# Mutating a nanobody against a mite D-dopachrome decarboxylase

The nanobody covers a patch of D-dopachrome decarboxylase from Dermanyssoidea where helices from two distant parts of the chain lie together, bordered by loops. Leucines and a cysteine give this surface a hydrophobic area, accompanied by charged side chains and accessible backbone groups. Every binding verdict here, like every structure, is computed rather than measured.

Target sequence: MPLCVLRTNLRHSAFGEDFHRLFSKCVADALNKPHEKVTVVLENEANMSRGGSKESTVWLTIESVGVFSAEKNKQISQTLRAHLRNLILVPENRVVITLRDLPKDELV

Starting nanobody: QVQLVESGGGLVRTGGSLRLSCAASGSTEVMRKVKWYRQAPGLQREWIATIYKNFPNSYASSVEGRFTGSRENEETVYLYLNNLEPEDTAVYYCEVVDVAANDEYWGQGTQVTVSS

Structure prediction before any mutation:
Amino acid sequence: MPLCVLRTNLRHSAFGEDFHRLFSKCVADALNKPHEKVTVVLENEANMSRGGSKESTVWLTIESVGVFSAEKNKQISQTLRAHLRNLILVPENRVVITLRDLPKDELV
Amino acid sequence: QVQLVESGGGLVRTGGSLRLSCAASGSTEVMRKVKWYRQAPGLQREWIATIYKNFPNSYASSVEGRFTGSRENEETVYLYLNNLEPEDTAVYYCEVVDVAANDEYWGQGTQVTVSS
Repeated sequence: MPLCVLRTNLRHSAFGEDFHRLFSKCVADALNKPHEKVTVVLENEANMSRGGSKESTVWLTIESVGVFSAEKNKQISQTLRAHLRNLILVPENRVVITLRDLPKDELV
Repeated sequence: QVQLVESGGGLVRTGGSLRLSCAASGSTEVMRKVKWYRQAPGLQREWIATIYKNFPNSYASSVEGRFTGSRENEETVYLYLNNLEPEDTAVYYCEVVDVAANDEYWGQGTQVTVSS
């Protein structure tokens, strides 16, 4: 159900063989969703910048049904930034997170 | 720059134990995540464990239950190798990633040899 795309200019080596399993678990817990329903796409080594800088950065997009609100989004983003710092060492201020609520009938 | 040194390898009999260490010179943020790999003769380098500072360690299925990682301090991590088998014979490497430089650092490796 949660659909995640992580875009980054980080190299493959920043991610371990365990990244997909661990990050999917982090998302599931943060959204209170079943782990088996989380999909993660990793787009690393992207040609991207932020603030005119090509320093290491991450753009995480998450789409899901019925889990996002202004209050929850602050907590969700803070939790996921901390997890990304632990898993791939990216500074929290270099992580952009977009959260998109999906209508129930658009996730088939 | 970061330099990594592995140590603790040696010759041990089947069923024996060793403690490997990975130490960084200059102590850095990069030691928050330390990956362990091994490479047996004629084979590709194989990931075996990741030692996190603030996250549960993870292990490849081939070593889970036998190998255990721990953190001594900000500059040093250990990998405990227990119940060693001849198939564990390899050069063991640690690796860290410097996210600011978007680069990686490897040690020169430490040889582990498990005899029958």

Numbering is sequential along each chain and follows no antibody scheme. At the start, the binder's CDR1 reaches target S13, A14 and the stretch from R85 to L89. CDR2 covers target D18, L22, C26, N86 and L87, while CDR3 runs mainly along target N9 to A14. Each trial mutates the running best, initially the starting design, and is compared with it.

## Trial 1: T50P

T50P, in CDR2, is expected to hurt binding severely. Threonine and proline both only graze target D18, so the contacts do not explain the drop. Proline lacks a backbone NH and restricts the chain's geometry, which may disturb the strand leading into the loop. T50 stays.

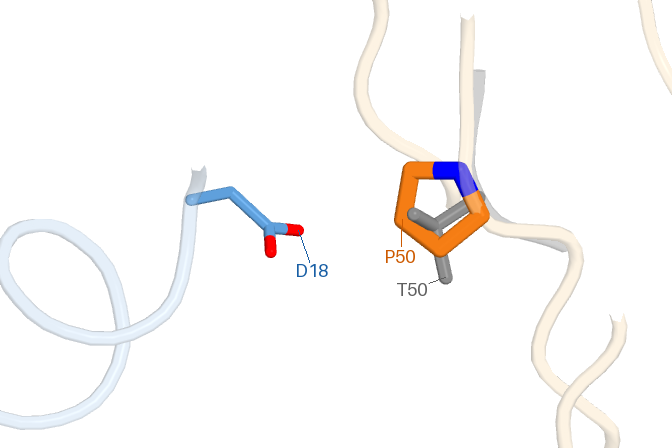
T50P beside target D18, with the old side chain in gray, the new one in orange and the target in blue. The close-ups each come from a single predicted structure, whose polar contacts are dashed; the text follows the consensus of the predictions, so the two can differ.

## Trial 2: S58N

The CDR2 mutation S58N is predicted to diminish binding. Serine lies against target D18 and hydrogen-bonds to it. Asparagine still touches D18 but bonds to target R21 instead. The short hydroxyl probably suits the aspartate better than the longer amide does, and S58 is retained.

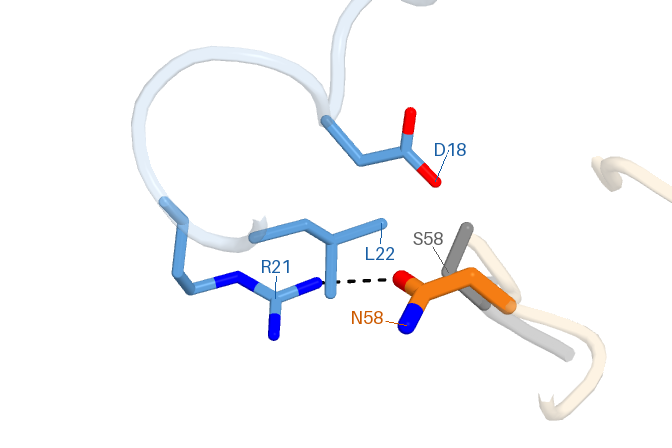
S58N with target D18, R21 and L22.

## Trial 3: K35F

K35F, in CDR1, is expected to help binding. Lysine donates a hydrogen bond to the backbone of target S13, whereas phenylalanine rests on target G16. Glycine has no side chain, so it plausibly leaves a flat place for a ring.

Elsewhere, binder T50 gains a hydrogen bond to target D18, while binder V97 and E104 stop packing against S13. The K35F design becomes the running best.

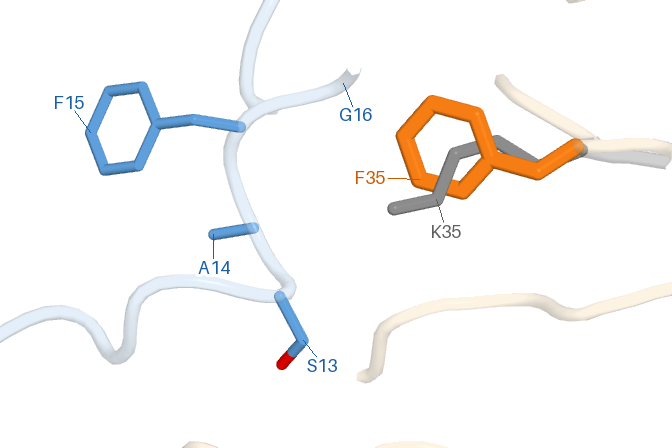
K35F with target S13, A14, F15 and G16.

## Trial 4: Y52L

In CDR2, Y52L is predicted to diminish binding sharply. Tyrosine covers target L22 and L87 and hydrogen-bonds to D18. Leucine loses that bond and only skims L22, N86 and L87. Binder K33 picks up contact with L87, but the backbone of binder N54 loses its bond to N86. Leucine seems too short to fill the ring's space, despite being hydrophobic, and the mutation is dropped.

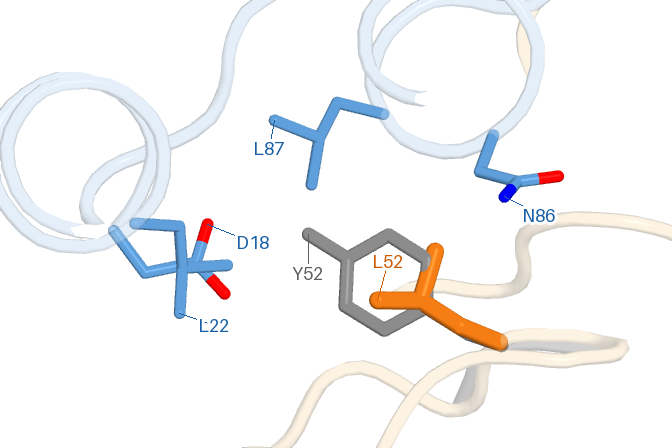
Y52L with target D18, L22, N86 and L87.

## Trial 5: N102R

N102R, in CDR3, leaves predicted binding about the same. The asparagine side chain bonds to the backbone of target N9 and R11 and lies against L10 and R11. Arginine lies against N9 and R11 and reaches the backbone of target K54. Both keep a bond from their own backbone to R11, and the exchanged contacts appear to balance. The running best keeps N102.

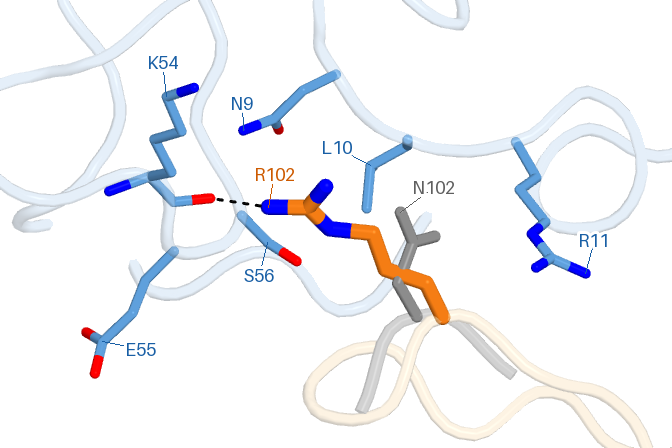
N102R with target N9 to R11 and K54 to S56.

## Trial 6: N54I

A large loss of binding is predicted for N54I, in CDR2. Isoleucine touches target N86, but the hydrogen bond from the binder's backbone to that residue disappears. A side-chain swap can break a backbone bond by reshaping a loop, and asparagine accepts turn geometries that β-branched isoleucine resists, which may be the cause here. N54 stays.

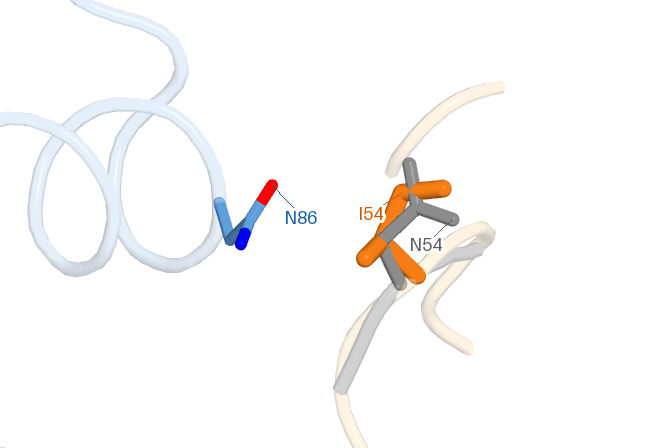
N54I beside target N86.

## Trial 7: K33G and E95F

Together, K33G in CDR1 and E95F in CDR3 are expected to hurt binding badly. Lysine bridges the two parts of the site, bonding to the backbones of target A14 and L87 while lying against L89. Glycine holds no lasting contact. At binder position 95, phenylalanine rests on target S13, which glutamate hardly reaches.

The nanobody also shifts on the target, and binder T50 and Y52 lose their bonds to target D18. Removal of the lysine bridge is a likely cause, though the pair does not separate the two effects. Neither mutation is kept.

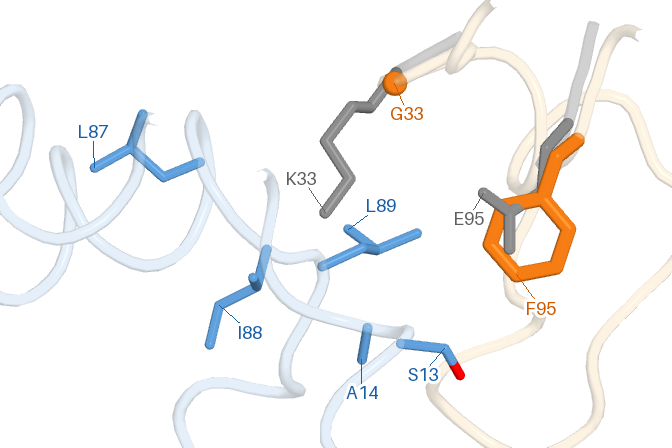
K33G and E95F with target S13, A14 and L87 to L89.

## Trial 8: R32I

R32I, in CDR1, is predicted to diminish binding greatly. Although arginine sits near the like charge of target R85, it packs against R85 and L89 and hydrogen-bonds to N86. Isoleucine retains only the L89 contact, and binder N54 loses its backbone bond to N86. Any relief of repulsion is apparently outweighed, perhaps because the branched side chain unsettles the neighbouring contacts. R32 remains.

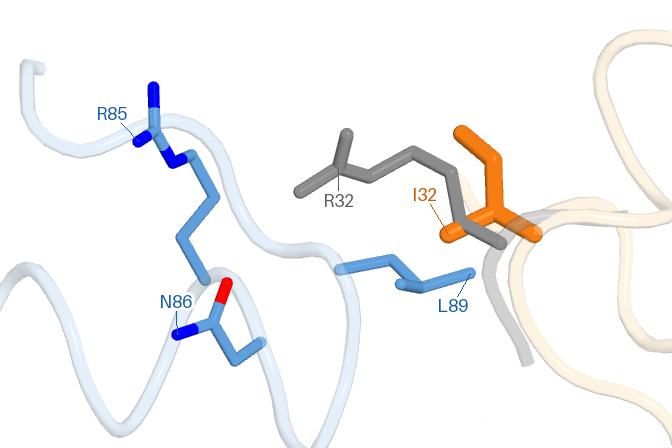
R32I with target R85, N86 and L89.

## Trial 9: E95D

The CDR3 mutation E95D is expected to make little difference to binding. Glutamate just brushes target S13, and the shorter aspartate has no stable contact, while binder V97 regains its packing against S13. With the charge preserved and so little contact at stake, a neutral result is plausible. The running best is unchanged.

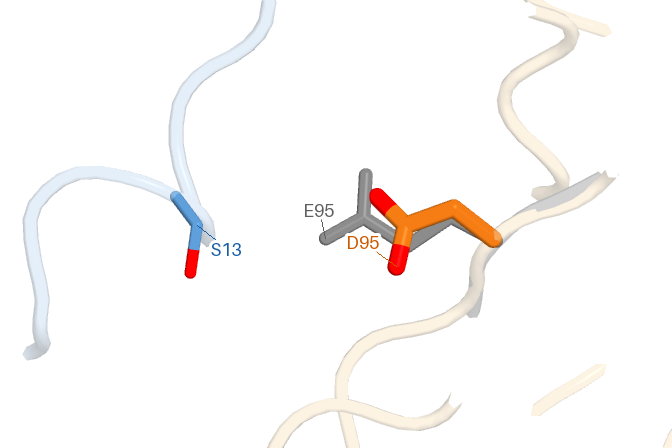
E95D beside target S13.

## Trial 10: Y52R

Y52R, in CDR2, is expected to hurt binding severely. The mutant cannot be placed reliably on the target, so its contacts are unknown. Tyrosine bonds to target D18 and covers L22 and L87. Arginine could in principle pair with the aspartate, but a flexible, charged side chain is probably a poor substitute for a ring against two leucines. The mutation is discarded.

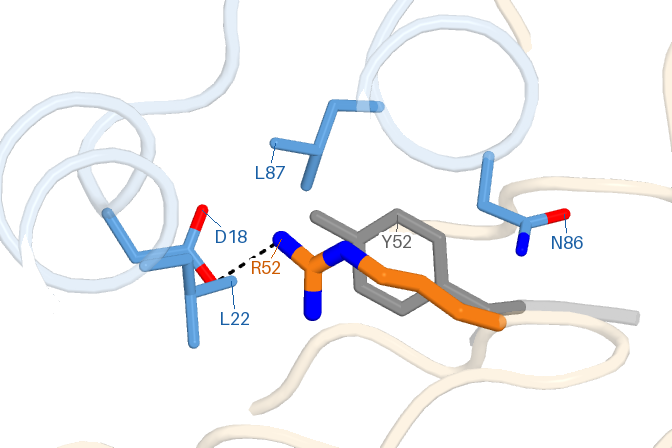
Y52R with target D18, L22, N86 and L87.

## Trial 11: F55Y and V99L

Predicted binding holds roughly steady with F55Y in CDR2 and V99L in CDR3. Phenylalanine contacts target L22, C26, N86 and L87. Tyrosine keeps the last two but trades L22 and C26 for packing and a hydrogen bond with target H83. At binder position 99, leucine keeps target L89 but gives up valine's contact with L10 and its backbone bond to S56.

Binder N54 loses its bond to target N86, binder N102 loses its hold on N9 and L10, and binder E104 regains packing on S13. Gains may offset losses, though the separate effects are unknown. Neither mutation is carried forward.

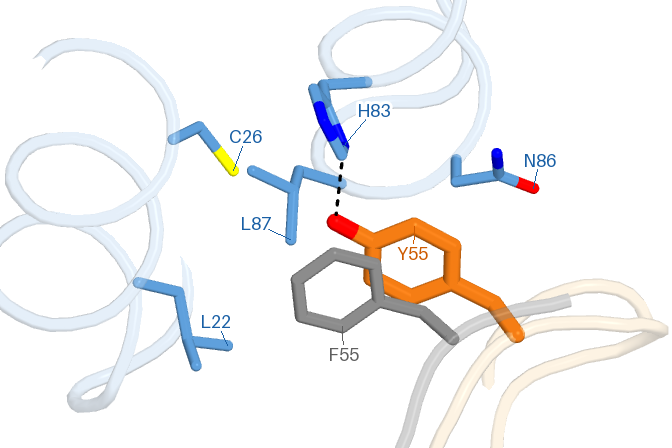
F55Y with target L22, C26, H83, N86 and L87.

## Trial 12: R32Q and D103G

R32Q in CDR1, paired with D103G in CDR3, is expected neither to help nor to hurt appreciably. Glutamine keeps only the contact with target L89, and glycine gives up aspartate's salt bridge to target R11. The salt bridge from binder E29 to target R85 goes too, suggesting that these charge pairs add little overall.

Glutamine makes the same direct contact as isoleucine in trial 8, so arginine's lost contacts alone are unlikely to explain that drop. Here the backbone bond from binder N54 survives, although trial 11 shows that losing it is not always costly. The running best stands.

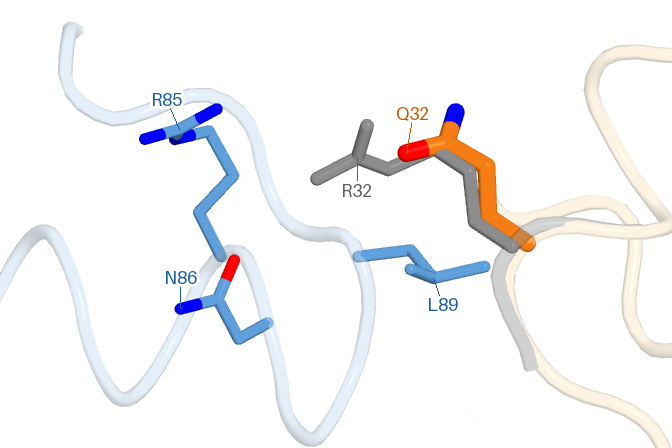
R32Q with target R85, N86 and L89.

## Trial 13: K33F

K33F, in CDR1, is predicted to diminish binding drastically. No dependable placement emerges from which to read new contacts. Phenylalanine cannot donate lysine's hydrogen bonds to the backbones of target A14 and L87, and its ring may be too wide for the space. Together with trial 7, this points to a need for a long, slender donor, and K33 stays.

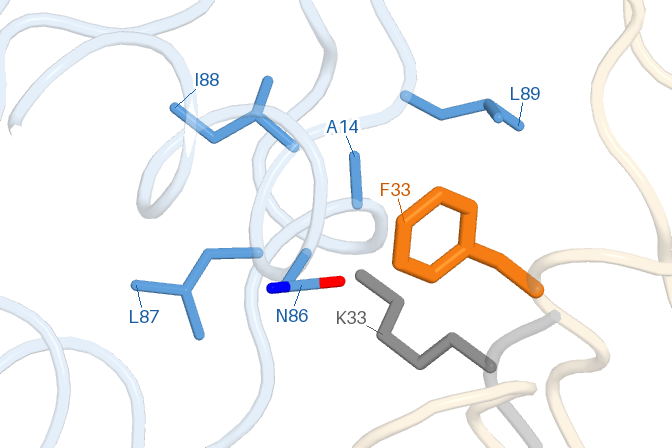
K33F with target A14 and N86 to L89.

## Trial 14: R32E and T50H

Combining R32E in CDR1 with T50H in CDR2 is expected to hurt binding. Glutamate forms a salt bridge with target R85 but lacks arginine's contacts with N86 and L89. Histidine preserves threonine's bond to target D18 and adds packing on G16 and D18.

Binder K33 gains a bond to the backbone of target F15. However, binder F35 loses G16, binder W47 loses D18, and binder N54 loses its bond to N86. The larger histidine may crowd its neighbours, but either mutation could be responsible, and both are dropped.

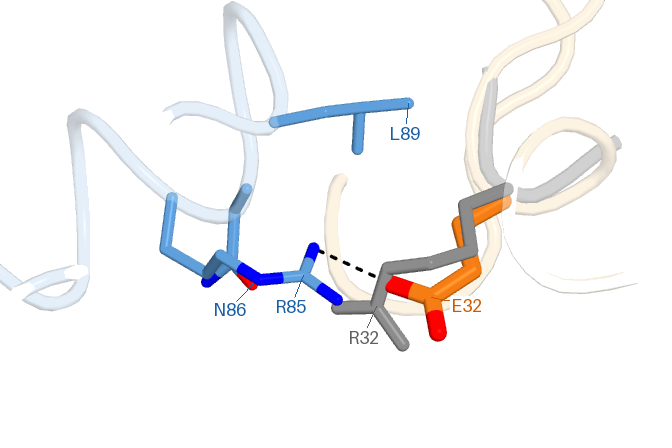
R32E with target R85, N86 and L89.

## Trial 15: V97F

V97F, in CDR3, is predicted to boost binding. Valine touches only target A14, whereas phenylalanine spreads across L10, R11, S13 and A14. Binder E104 also regains packing against S13. The ring seems to fill space that valine leaves open where the target's loop meets the helix. F97 joins F35 in the running best.

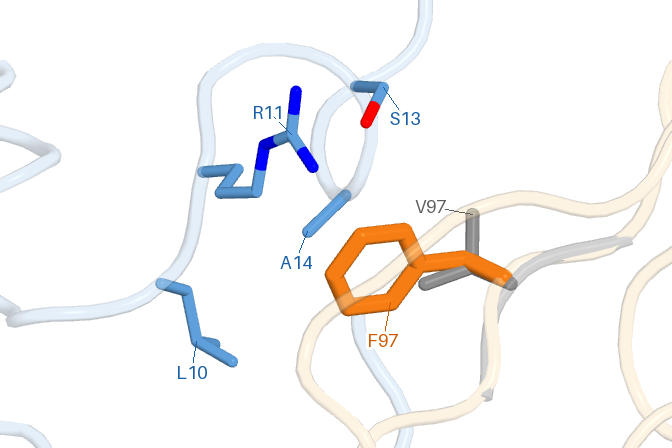
V97F with target L10, R11, S13 and A14.

## Trial 16: Y52F and E95R

Y52F in CDR2 and E95R in CDR3 are together expected to help binding. Phenylalanine loses the hydroxyl's bond to target D18 but keeps the ring against L22, N86 and L87. Set beside the leucine and arginine variants, this suggests that the ring is what matters at binder position 52.

At position 95, arginine turns glutamate's glancing contact with target S13 into packing and a hydrogen bond to its backbone. Binder Y37, in the framework, now touches and bonds to target E17, and binder K33 adds packing on L87, while binder E104 loses its bond to S13. Neither mutation can be credited alone, and both enter the running best.

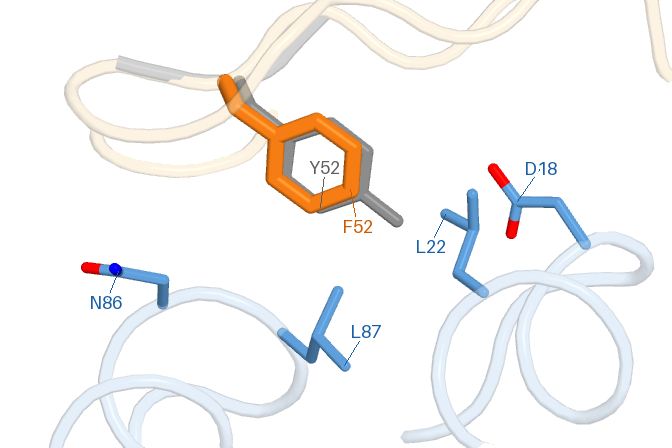
Y52F with target D18, L22, N86 and L87.

## Trial 17: F55P and R95K

F55P in CDR2 with R95K in CDR3 is predicted to diminish binding. Proline gives up phenylalanine's contacts with target L22, C26, N86 and L87. Lysine keeps arginine's bond to the backbone of target S13 but not its packing, and binder Y37 lets go of target E17.

New contacts from binder R32 to target L89 and from binder N54 to target N86 apparently do not compensate. Uncovering the hydrophobic area is a plausible cost, though R95K may share the blame. Neither mutation is kept.

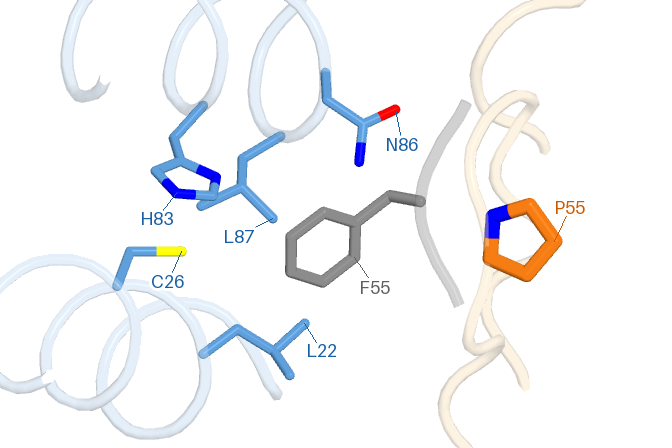
F55P with target L22, C26, H83, N86 and L87.

## The final design

The best design overall comes from trial 16 and carries K35F, Y52F, E95R and V97F. It is predicted to bind far better than the start, and its interface is modelled with confidence.

Final sequence: QVQLVESGGGLVRTGGSLRLSCAASGSTEVMRKVFWYRQAPGLQREWIATIFKNFPNSYASSVEGRFTGSRENEETVYLYLNNLEPEDTAVYYCRVFDVAANDEYWGQGTQVTVSS

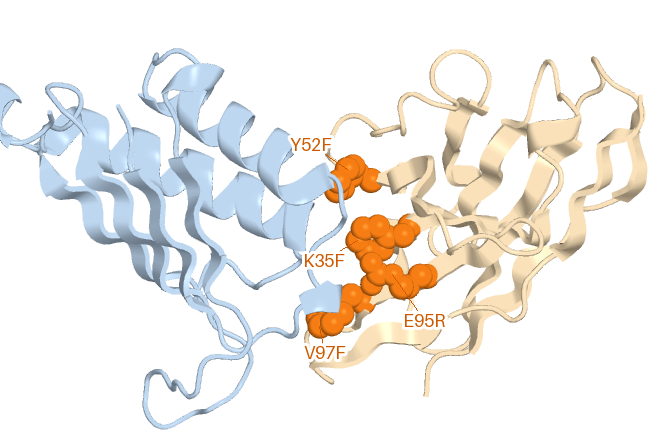
The final complex, with the target in pale blue, the binder in pale orange and the side chains that differ from the start as orange spheres.

## What this target wants from a binder

The predictions favor aromatic rings at binder positions 52 and 55, over the area around target L22, N86 and L87. They also favor phenylalanine at binder position 35, against target G16, and at 97, along target L10 to A14. These last two are the gains traced to single mutations.

Around the rings, the predictions favor well-placed hydrogen-bond donors. Binder K33 links the backbones of target A14 and L87, and the small hydroxyl residues T50 and S58 meet target D18. Binder R95, favored in combination with F52, reaches the backbone of target S13. The salt bridges from binder E29 and D103 appear dispensable, and position 102 accepts either asparagine or arginine.

The predictions argue against replacing binder K33, removing the ring at 52, and placing proline at 50, isoleucine at 32 or 54, or asparagine at 58. Proline at 55, glutamate at 32 and histidine at 50 also look unfavorable, though each is seen only alongside another mutation.